Target, an Activator of Hsp90 ATPase homologue 1/2-like C-terminal domain-containing protein from Bacteroidota: MENYNNTVQLDAHPESVFGALTNGIPFWWTEMFEGSSNEQDKSFTIHFGEHIFKKFKVQELIPGKKAVWYVEDSLLNISGLKNQKEWIGTTIIWEITENSGGTELHLTHLGLHPDTECYEICTDGWKQFTASLKLYLETGRGTPFLNQEQSSTEVAS

Starting minibinder, 67 residues: MKKLIEEMAELMADFLEKFAKRLKKMMKNNGDMTEEEIKDYVEFYFQMYEPRFFVLIELIEELIEKQ

Here is the predicted structure of the unmutated complex.
């Protein structure tokens, strides 16, 4: 049974990559961020509007080298998805390796398998947001989900 | 810069194709959904995608300025 994994080549220093994972989440993943991602045993929560949230415990941090997030709670309220809680109890492992051309970032989602109902949707999401992470690190501008708290879309209806 | 724009455009094209398929499937199977629920899901899927358009335009503008 294969866990989802992916490798991204980054023109960025390992310290900057680590910083994106521990302080930069709002700039590449989602602006709807709360809690702490930079201390072991602390928790953080991300939202994608009202339909998706994910709560993580920071299980391990090795500066410039590794970050491990345990998924404590999650909701994937996506049209057509019957099991909305498949991330709960899974683990996100980030490993940073410096090489002669820059930095390699390896992502493993331990517990996300091809048999998981959300596999296609969730792996597409990882692909899109790790590309956002690369953009953020290499240009200073990512493509996170934007905070819509002050949205006026409901006022006119 | 140009290579990064090409990579982002490829990912956007892939997402657009998947988004179109998801939208078509939702419209075929919307018997249990209200019009408001349909609107909410369409807005949500667009919000997952929208920032990529803005950043792509910005990167292209930067490339044009360098020429």
């Amino acid at each position: 049974m294969e866990n989802y994994n992916n490798t991204v080549q980054l023109d960025a220093h390992p310290e900057s990559v680590f910083g994106a994972l521990t302080n930069g989440i709002p700039f590449w993943w989602t602006e709807m961020f709360e809690g702490s991602s930079n201390e072991q045993d602390k928790s953080f929560t991300i939202h994608f509007g009202e339909h998706i949230f994910k709560k993580f415990k920071v299980q391990e941090l090795i500066p410039g080298k590794k970050a491990v997030w345990y998924v404590e709670d999650s909701l994937l309220n996506i049209s057509g998805l019957k099991n909305q809680k498949e991330w709960i109890g899974t683990t996100i492992i980030w490993e940073i390796t410096e090489n002669s051309g820059g930095t390699e970032l390896h992502l493993t989602h331990l517990g996300l398998h091809p048999d998981t109902e959300c596999y296609e949707i969730c792996t597409d999401g990882w692909k899109q947001f790790t590309a956002s992470l690369k953009l953020y690190l290499e240009t200073g501008r990512g493509t996170p989900f934007l905070n819509q708290e002050q949205s006026s879309t409901e006022v006119a209806s | 810069m140009k290579k990064l724009i090409e990579e982002m455009a490829e990912l956007m094209a892939d997402f657009l194709e998947k988004f179109a398929k998801r939208l078509k499937k939702m419209m075929k199977n919307n018997g249990d959904m209200t019009e408001e629920e349909i609107k909410d899901y369409v807005e949500f899927y667009f919000q997952m995608y929208e920032p990529r358009f803005f950043v792509l335009i910005e990167l292209i503008e930067e490339l044009i300025e360098k020429q």

The site combined a helical face of the target, including Asp124, Lys127, Gln128 and Leu135, with strand residues Phe48 and Ile52 and the loops around Ser79 and Phe145. Binder helix 1 lay against the helical face, while helix 2 reached from the Ser79 loop to Arg141. All structures and binding effects were predicted rather than measured, and may be mistaken. Each step mutated the baseline, the best design up to that point.

## Step 1: Q47K/R52M/L59V

Q47K/R52M/L59V in binder helix 2 was expected to leave affinity intact. Lys47 kept contact with target Phe145 but not Gln148. Met52 packed against target Gln128 and Thr143 without arginine's hydrogen bond to Gln128, and Val59 lost a marginal contact with target Leu135 and Thr139. A new salt bridge between binder Arg22 and target Asp124 may have offset these losses. The baseline was unchanged.

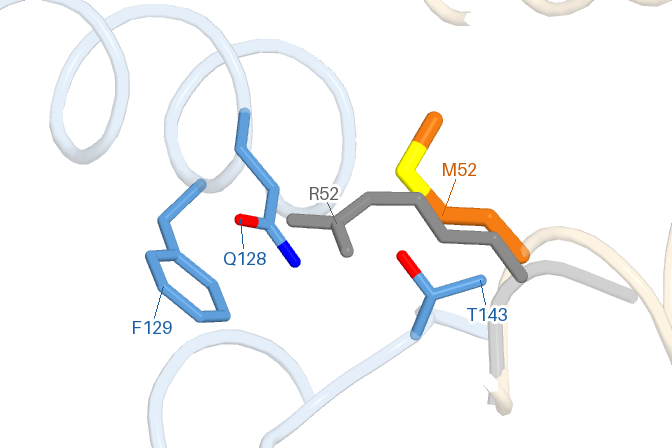
R52M beside target Gln128, Phe129 and Thr143, with the old side chain gray, the new one orange and target residues blue. Only one of the repeated predictions is pictured each time, with dashes for its possible hydrogen bonds; the description keeps to bonds found in a majority of the models.

## Step 2: Q47E

Q47E was predicted to be affinity-neutral. Glutamate, similar in shape to glutamine, packed against the same target residues, Phe145 and Gln148, and its charge found no salt-bridge partner. It was not retained.

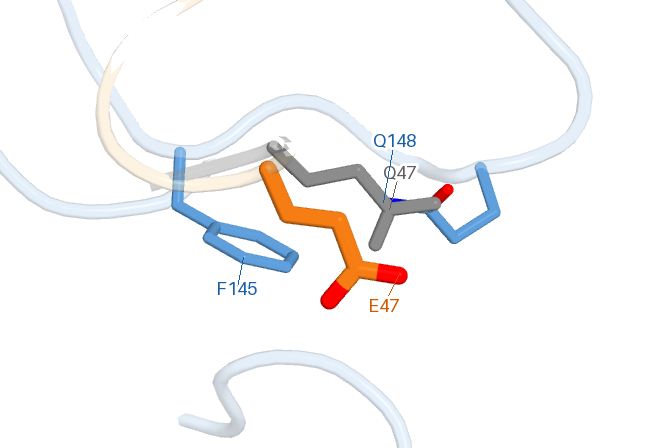
Q47E with target Phe145 and Gln148.

## Step 3: Q47F

The Q47F interface was modelled to bind worse. Phenylalanine still touched target Phe145 and Gln148, so the contacts did not explain the decline, although a bulky ring may suit this partly polar spot poorly. Binder Gln47 stayed.

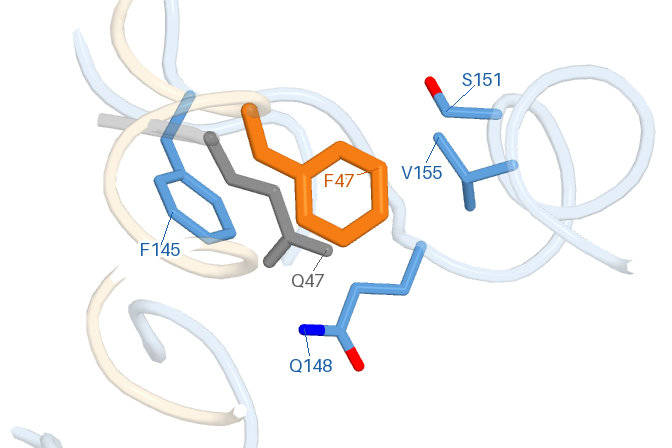
Q47F with target Phe145, Gln148, Ser151 and Val155.

## Step 4: P51R

The P51R mutant was expected to bind about as avidly as the baseline. In helix 2, arginine packed against target Thr143 and Leu146 as proline had, presumably through its aliphatic stem. Binder Glu62 gained a salt bridge to target Arg141 without evident benefit, and proline was kept.

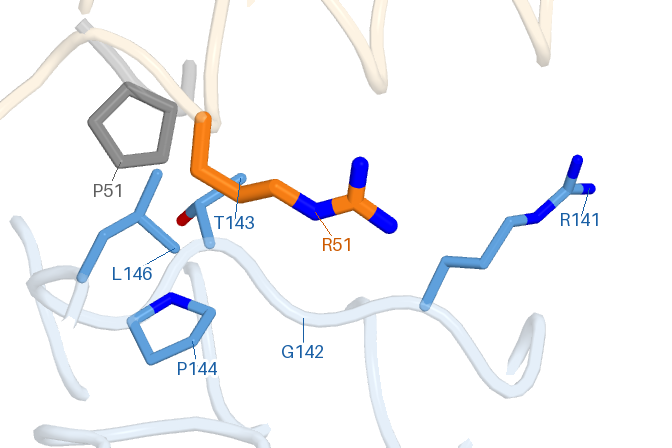
P51R with the target loop residues Arg141, Gly142, Thr143, Pro144 and Leu146.

## Step 5: E37Q/Q47E/E50K

In silico, E37Q/Q47E/E50K in helix 2 looked like an upgrade. Binder Glu47 stayed against target Phe145 and now hydrogen-bonded to Gln148, while positions 37 and 50 made no stable target contact before or after. Binder Leu11 gained packing on target Ala131, and binder Tyr45 a hydrogen bond to target Ser79. Q47E alone had been neutral, so the gain probably required at least one of the other mutations. The triple mutant became the baseline.

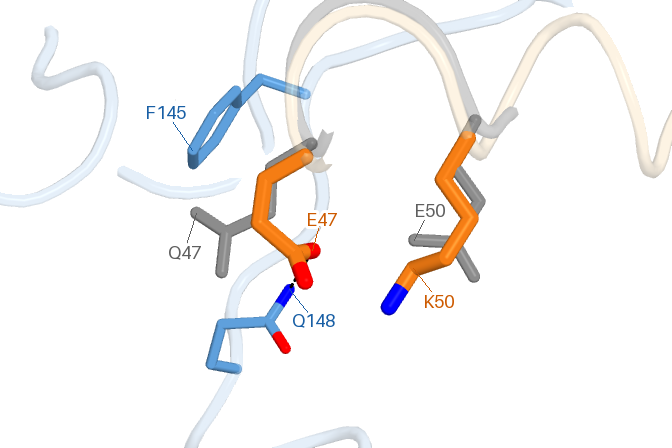
Q47E and E50K with target Phe145 and Gln148.

## Step 6: M48L

M48L appeared to impair predicted binding. Methionine in helix 2 had reached an aromatic cluster of target Phe48, Phe129 and Phe145; leucine retained only Phe129 and added a backbone hydrogen bond to target Gln128. Binder Leu4 and Met8 also lost target Leu135. The shorter, branched side chain probably could not fill the cluster as flexible methionine did, and it was discarded.

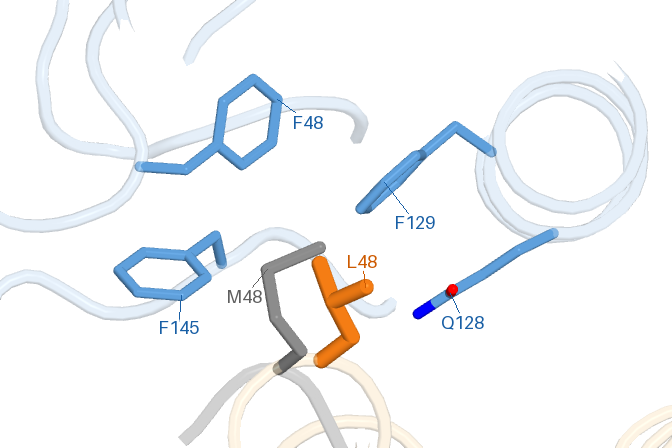
M48L with target Phe48, Gln128, Phe129 and Phe145.

## Step 7: E58S

E58S, late in helix 2, was expected to lower affinity. The salt bridge to target Arg141 became a hydrogen bond, and the contacts with target Ala131 and Ser79 gained in step 5 disappeared. A short, neutral hydroxyl was probably a poor substitute for a carboxylate opposite arginine. Binder Glu58 was kept.

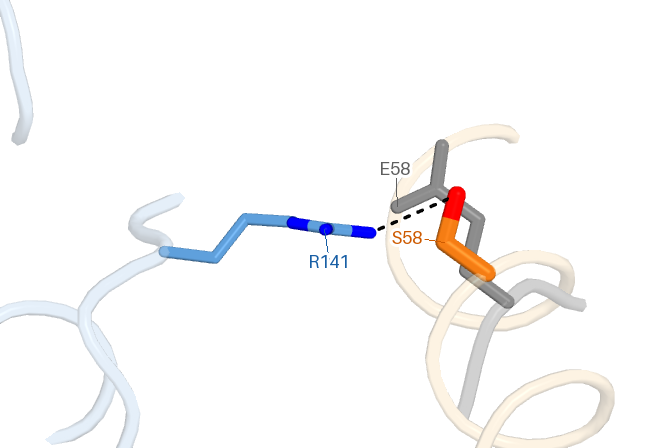
E58S with target Arg141.

## Step 8: D14A/K18E

D14A/K18E in helix 1 was computed to be affinity-reducing. Binder Asp14 and Lys18 had formed salt bridges with target Lys127 and Asp124, respectively. Ala14 made no stable contact, while Glu18 took over Lys127 but placed a negative charge near Asp124. The pose shifted, and binder Tyr41 lost target His51 and Asn77. Charge repulsion may have contributed, though neither mutation was isolated. Both were dropped.

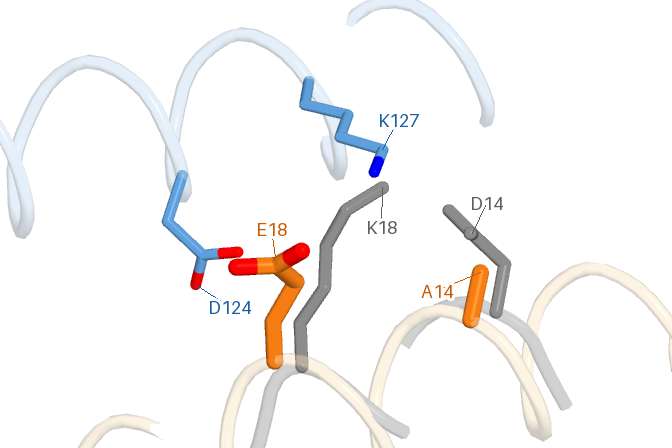
D14A and K18E with target Asp124 and Lys127, the old binder overlaid on the new pose.

## Step 9: L4Y/F44L

The L4Y/F44L interface was predicted to bind better. In helix 1, Tyr4 kept leucine's contact with target Leu135, extended to Glu138 and Thr139, and hydrogen-bonded to Glu138. In helix 2, Leu44 kept target Ile52 but gave up phenylalanine's contacts with target Phe48, His51 and Phe145. Binder Met33 gained target Ser79, while binder Tyr41 lost target His51 and Asn77. Tyrosine's ring and hydroxyl plausibly suited the mixed nonpolar and acidic patch, but the two effects could not be separated. Both mutations were carried forward.

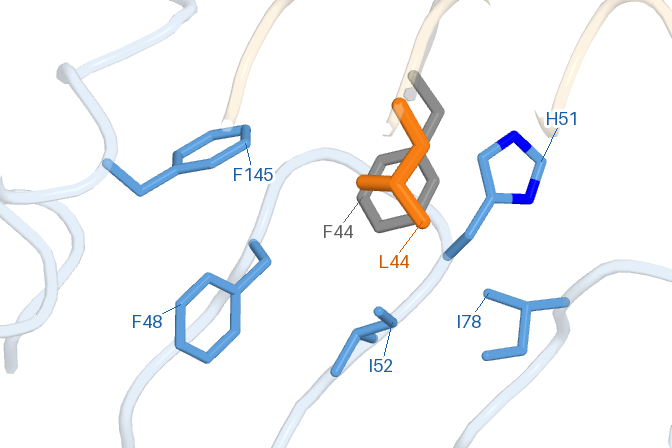
F44L with target Phe48, His51, Ile52, Ile78 and Phe145.

## Step 10: R22V

The R22V mutant was expected to bind far less avidly than the baseline. Arginine in helix 1 had only grazed target Ile121, and valine made no stable contact, a local difference too small to explain the result. However, the pose shifted, and binder Tyr4 lost target Leu135 and Glu138. The positive charge may have helped orient the helix near target Glu120 and Asp124. Binder Arg22 remained.

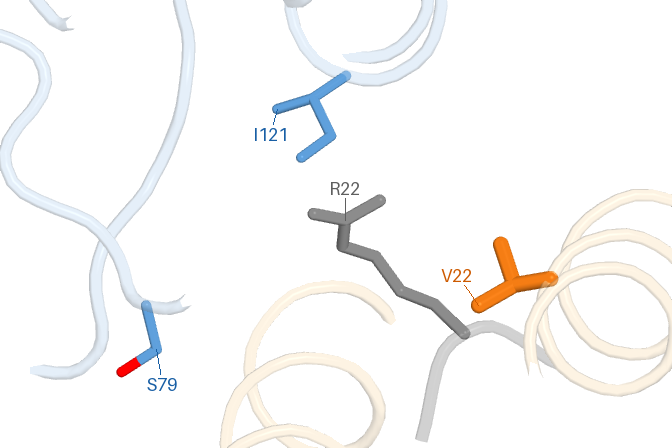
R22V with target Ser79 and Ile121.

## Step 11: M8Q/F15M/E47Q

Computationally, M8Q/F15M/E47Q looked like a downgrade. In helix 1, Gln8 and Met15 preserved their predecessors' packing on target Leu135 and Gln128, respectively. Binder Gln47 kept target Phe145 but lost the hydrogen bond to Gln148. That loss, or a polar amide against Leu135, could have been responsible. None of these mutations was retained.

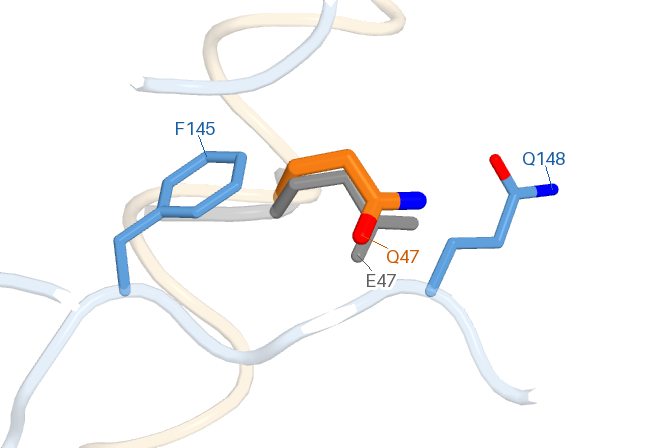
E47Q with target Phe145 and Gln148.

## Step 12: V55M

V55M appeared to improve modelled binding. Valine in helix 2 had packed against target Thr143 alone, whereas methionine also reached Arg141, and binder Pro51 gained contact with target Pro144. The longer nonpolar side chain probably filled the space along this loop more fully. The mutant became the baseline.

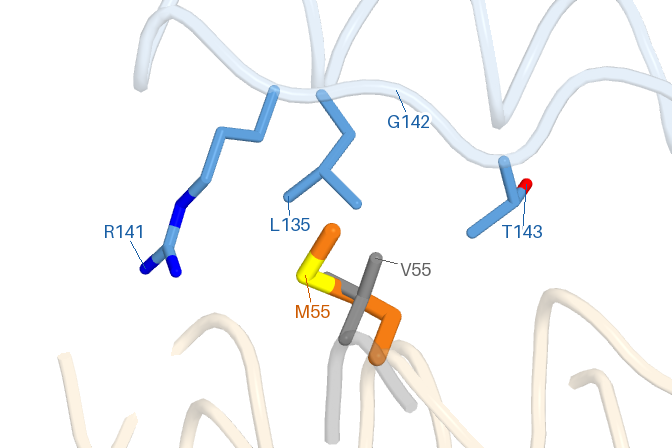
V55M with target Leu135, Arg141, Gly142 and Thr143.

## Step 13: D14Q

D14Q in helix 1 was expected to leave affinity essentially unchanged. Glutamine gave up the salt bridge to target Lys127, and binder Leu11 and Tyr41 lost packing on target Lys127 and Ser79, respectively. The bridge therefore seemed dispensable, perhaps because aspartate also lay near the like-charged target Asp124. The baseline kept Asp14.

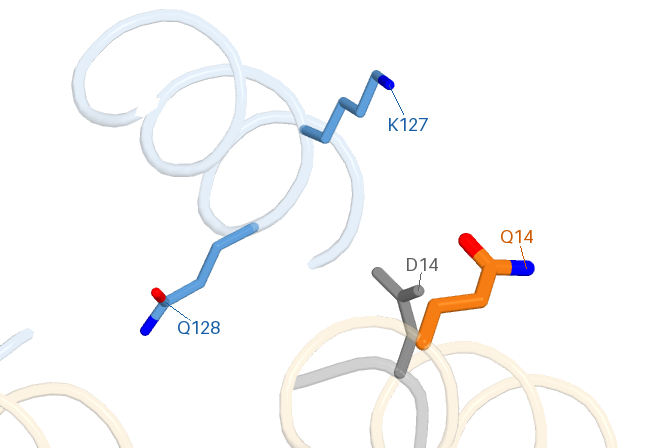
D14Q with target Lys127 and Gln128.

## Step 14: R52N

R52N was predicted to be affinity-enhancing. In this baseline, binder Arg52 packed against target Thr143 but no longer bonded to Gln128. Asparagine kept the packing and restored the hydrogen bond, and the backbone of binder Met48 also bonded to Gln128. A compact amide probably let helix 2 settle against this polar residue. The mutation was adopted.

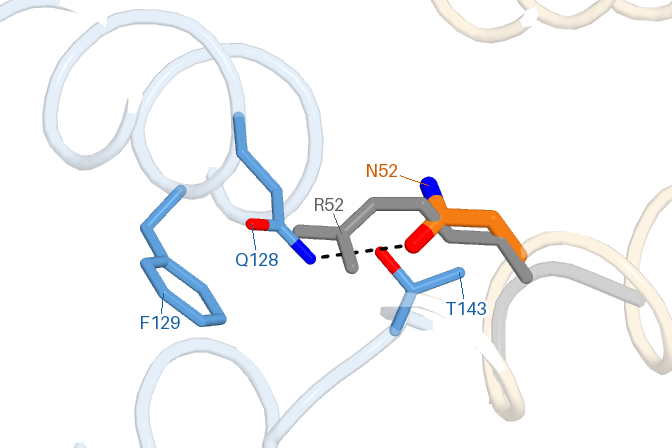
R52N with target Gln128, Phe129 and Thr143.

## Step 15: F15L

The F15L interface was computed to bind better. Binder Phe15 in helix 1 had by then no stable target contact, whereas leucine packed against target Asp124 and Gln128. The smaller side chain may have fitted the target helix more readily than a rigid ring. Leu15 entered the baseline.

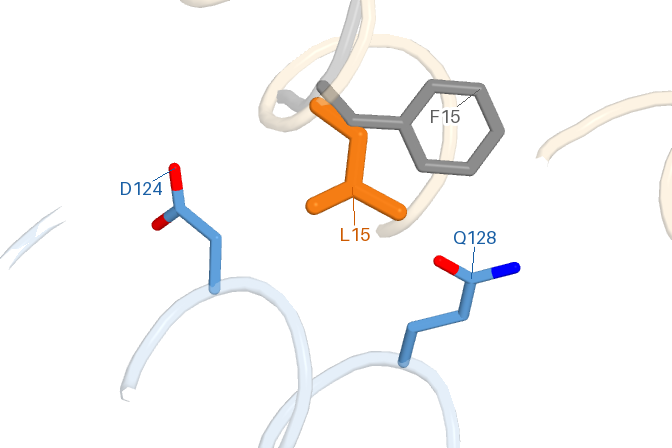
F15L with target Asp124 and Gln128.

## Step 16: Q37E

The Q37E mutant was expected to bind much as the baseline did. Both residues, early in helix 2, made a backbone hydrogen bond with target Ser79, which plausibly left side-chain charge unimportant here. Binder Gln37 was kept.

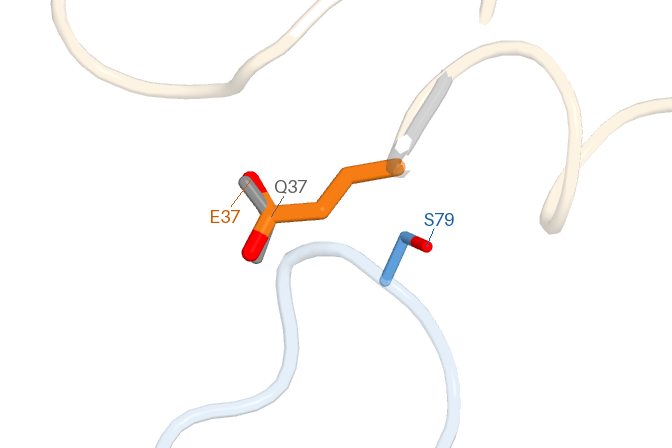
Q37E with target Ser79.

## Step 17: M8Q/D14E/R22I

In silico, M8Q/D14E/R22I in helix 1 looked like a downgrade. Gln8, like methionine, only brushed target Leu135 and Thr143, and Glu14 preserved the salt bridge to target Lys127. Binder Arg22 had by then formed salt bridges with target Glu120 and Asp124 and packed against Ile121, all of which isoleucine lost. Binder Leu15 and Gln37 also lost their contacts with target Asp124 and Ser79. Given step 10, removal of arginine was the likeliest cause, though it was not isolated here. The variant was discarded.

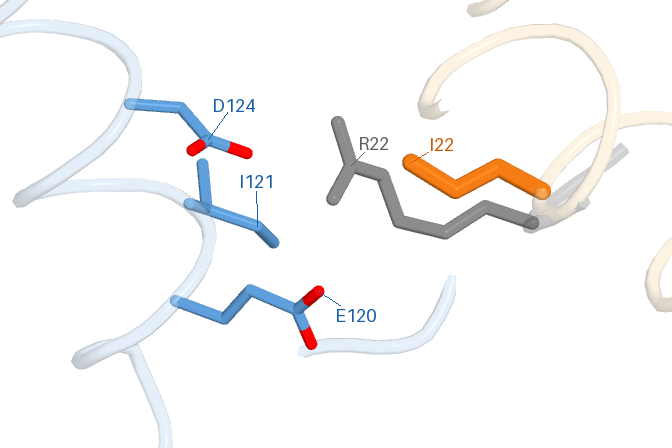
R22I with target Glu120, Ile121 and Asp124.

## Final design and target preferences

The best design was that of step 15, carrying L4Y/F15L/E37Q/F44L/Q47E/E50K/R52N/V55M. It was predicted to bind far better than the starting design, with a confidently modelled interface.

Final sequence: MKKYIEEMAELMADLLEKFAKRLKKMMKNNGDMTEEQIKDYVELYFEMYKPNFFMLIELIEELIEKQ

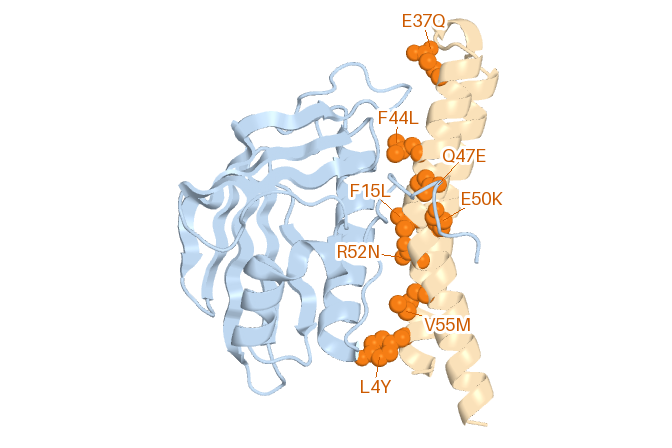
The final complex, with the target pale blue, the binder pale orange and side chains that differ from the start as orange spheres.

On binder helix 1, the predictions favored positive charge facing target Glu120 and Asp124, supplied by Arg22 and Lys18, and leucine at position 15 against target Asp124 and Gln128. Tyr4 spanned target Leu135, Glu138 and Thr139, although it was tested only together with Leu44, which packed on target Ile52 and Ile78.

On helix 2, they favored long, flexible nonpolar side chains: Met48 in the target's Phe48, Phe129 and Phe145 cluster, and Met55 against target Arg141 and Thr143. Polar partners were best matched by a small amide at position 52 for target Gln128 and a carboxylate at position 58 for target Arg141. Binder Glu47 bonded to target Gln148 but helped only as part of a combination, and positions 14, 37 and 51 tolerated the single substitutions tried.

The predictions argued against branched nonpolar residues at binder position 22, leucine at 48, phenylalanine at 47 and serine at 58. Less certainly, they disfavored an acid at 18 and glutamine at 8, each tested only alongside other mutations.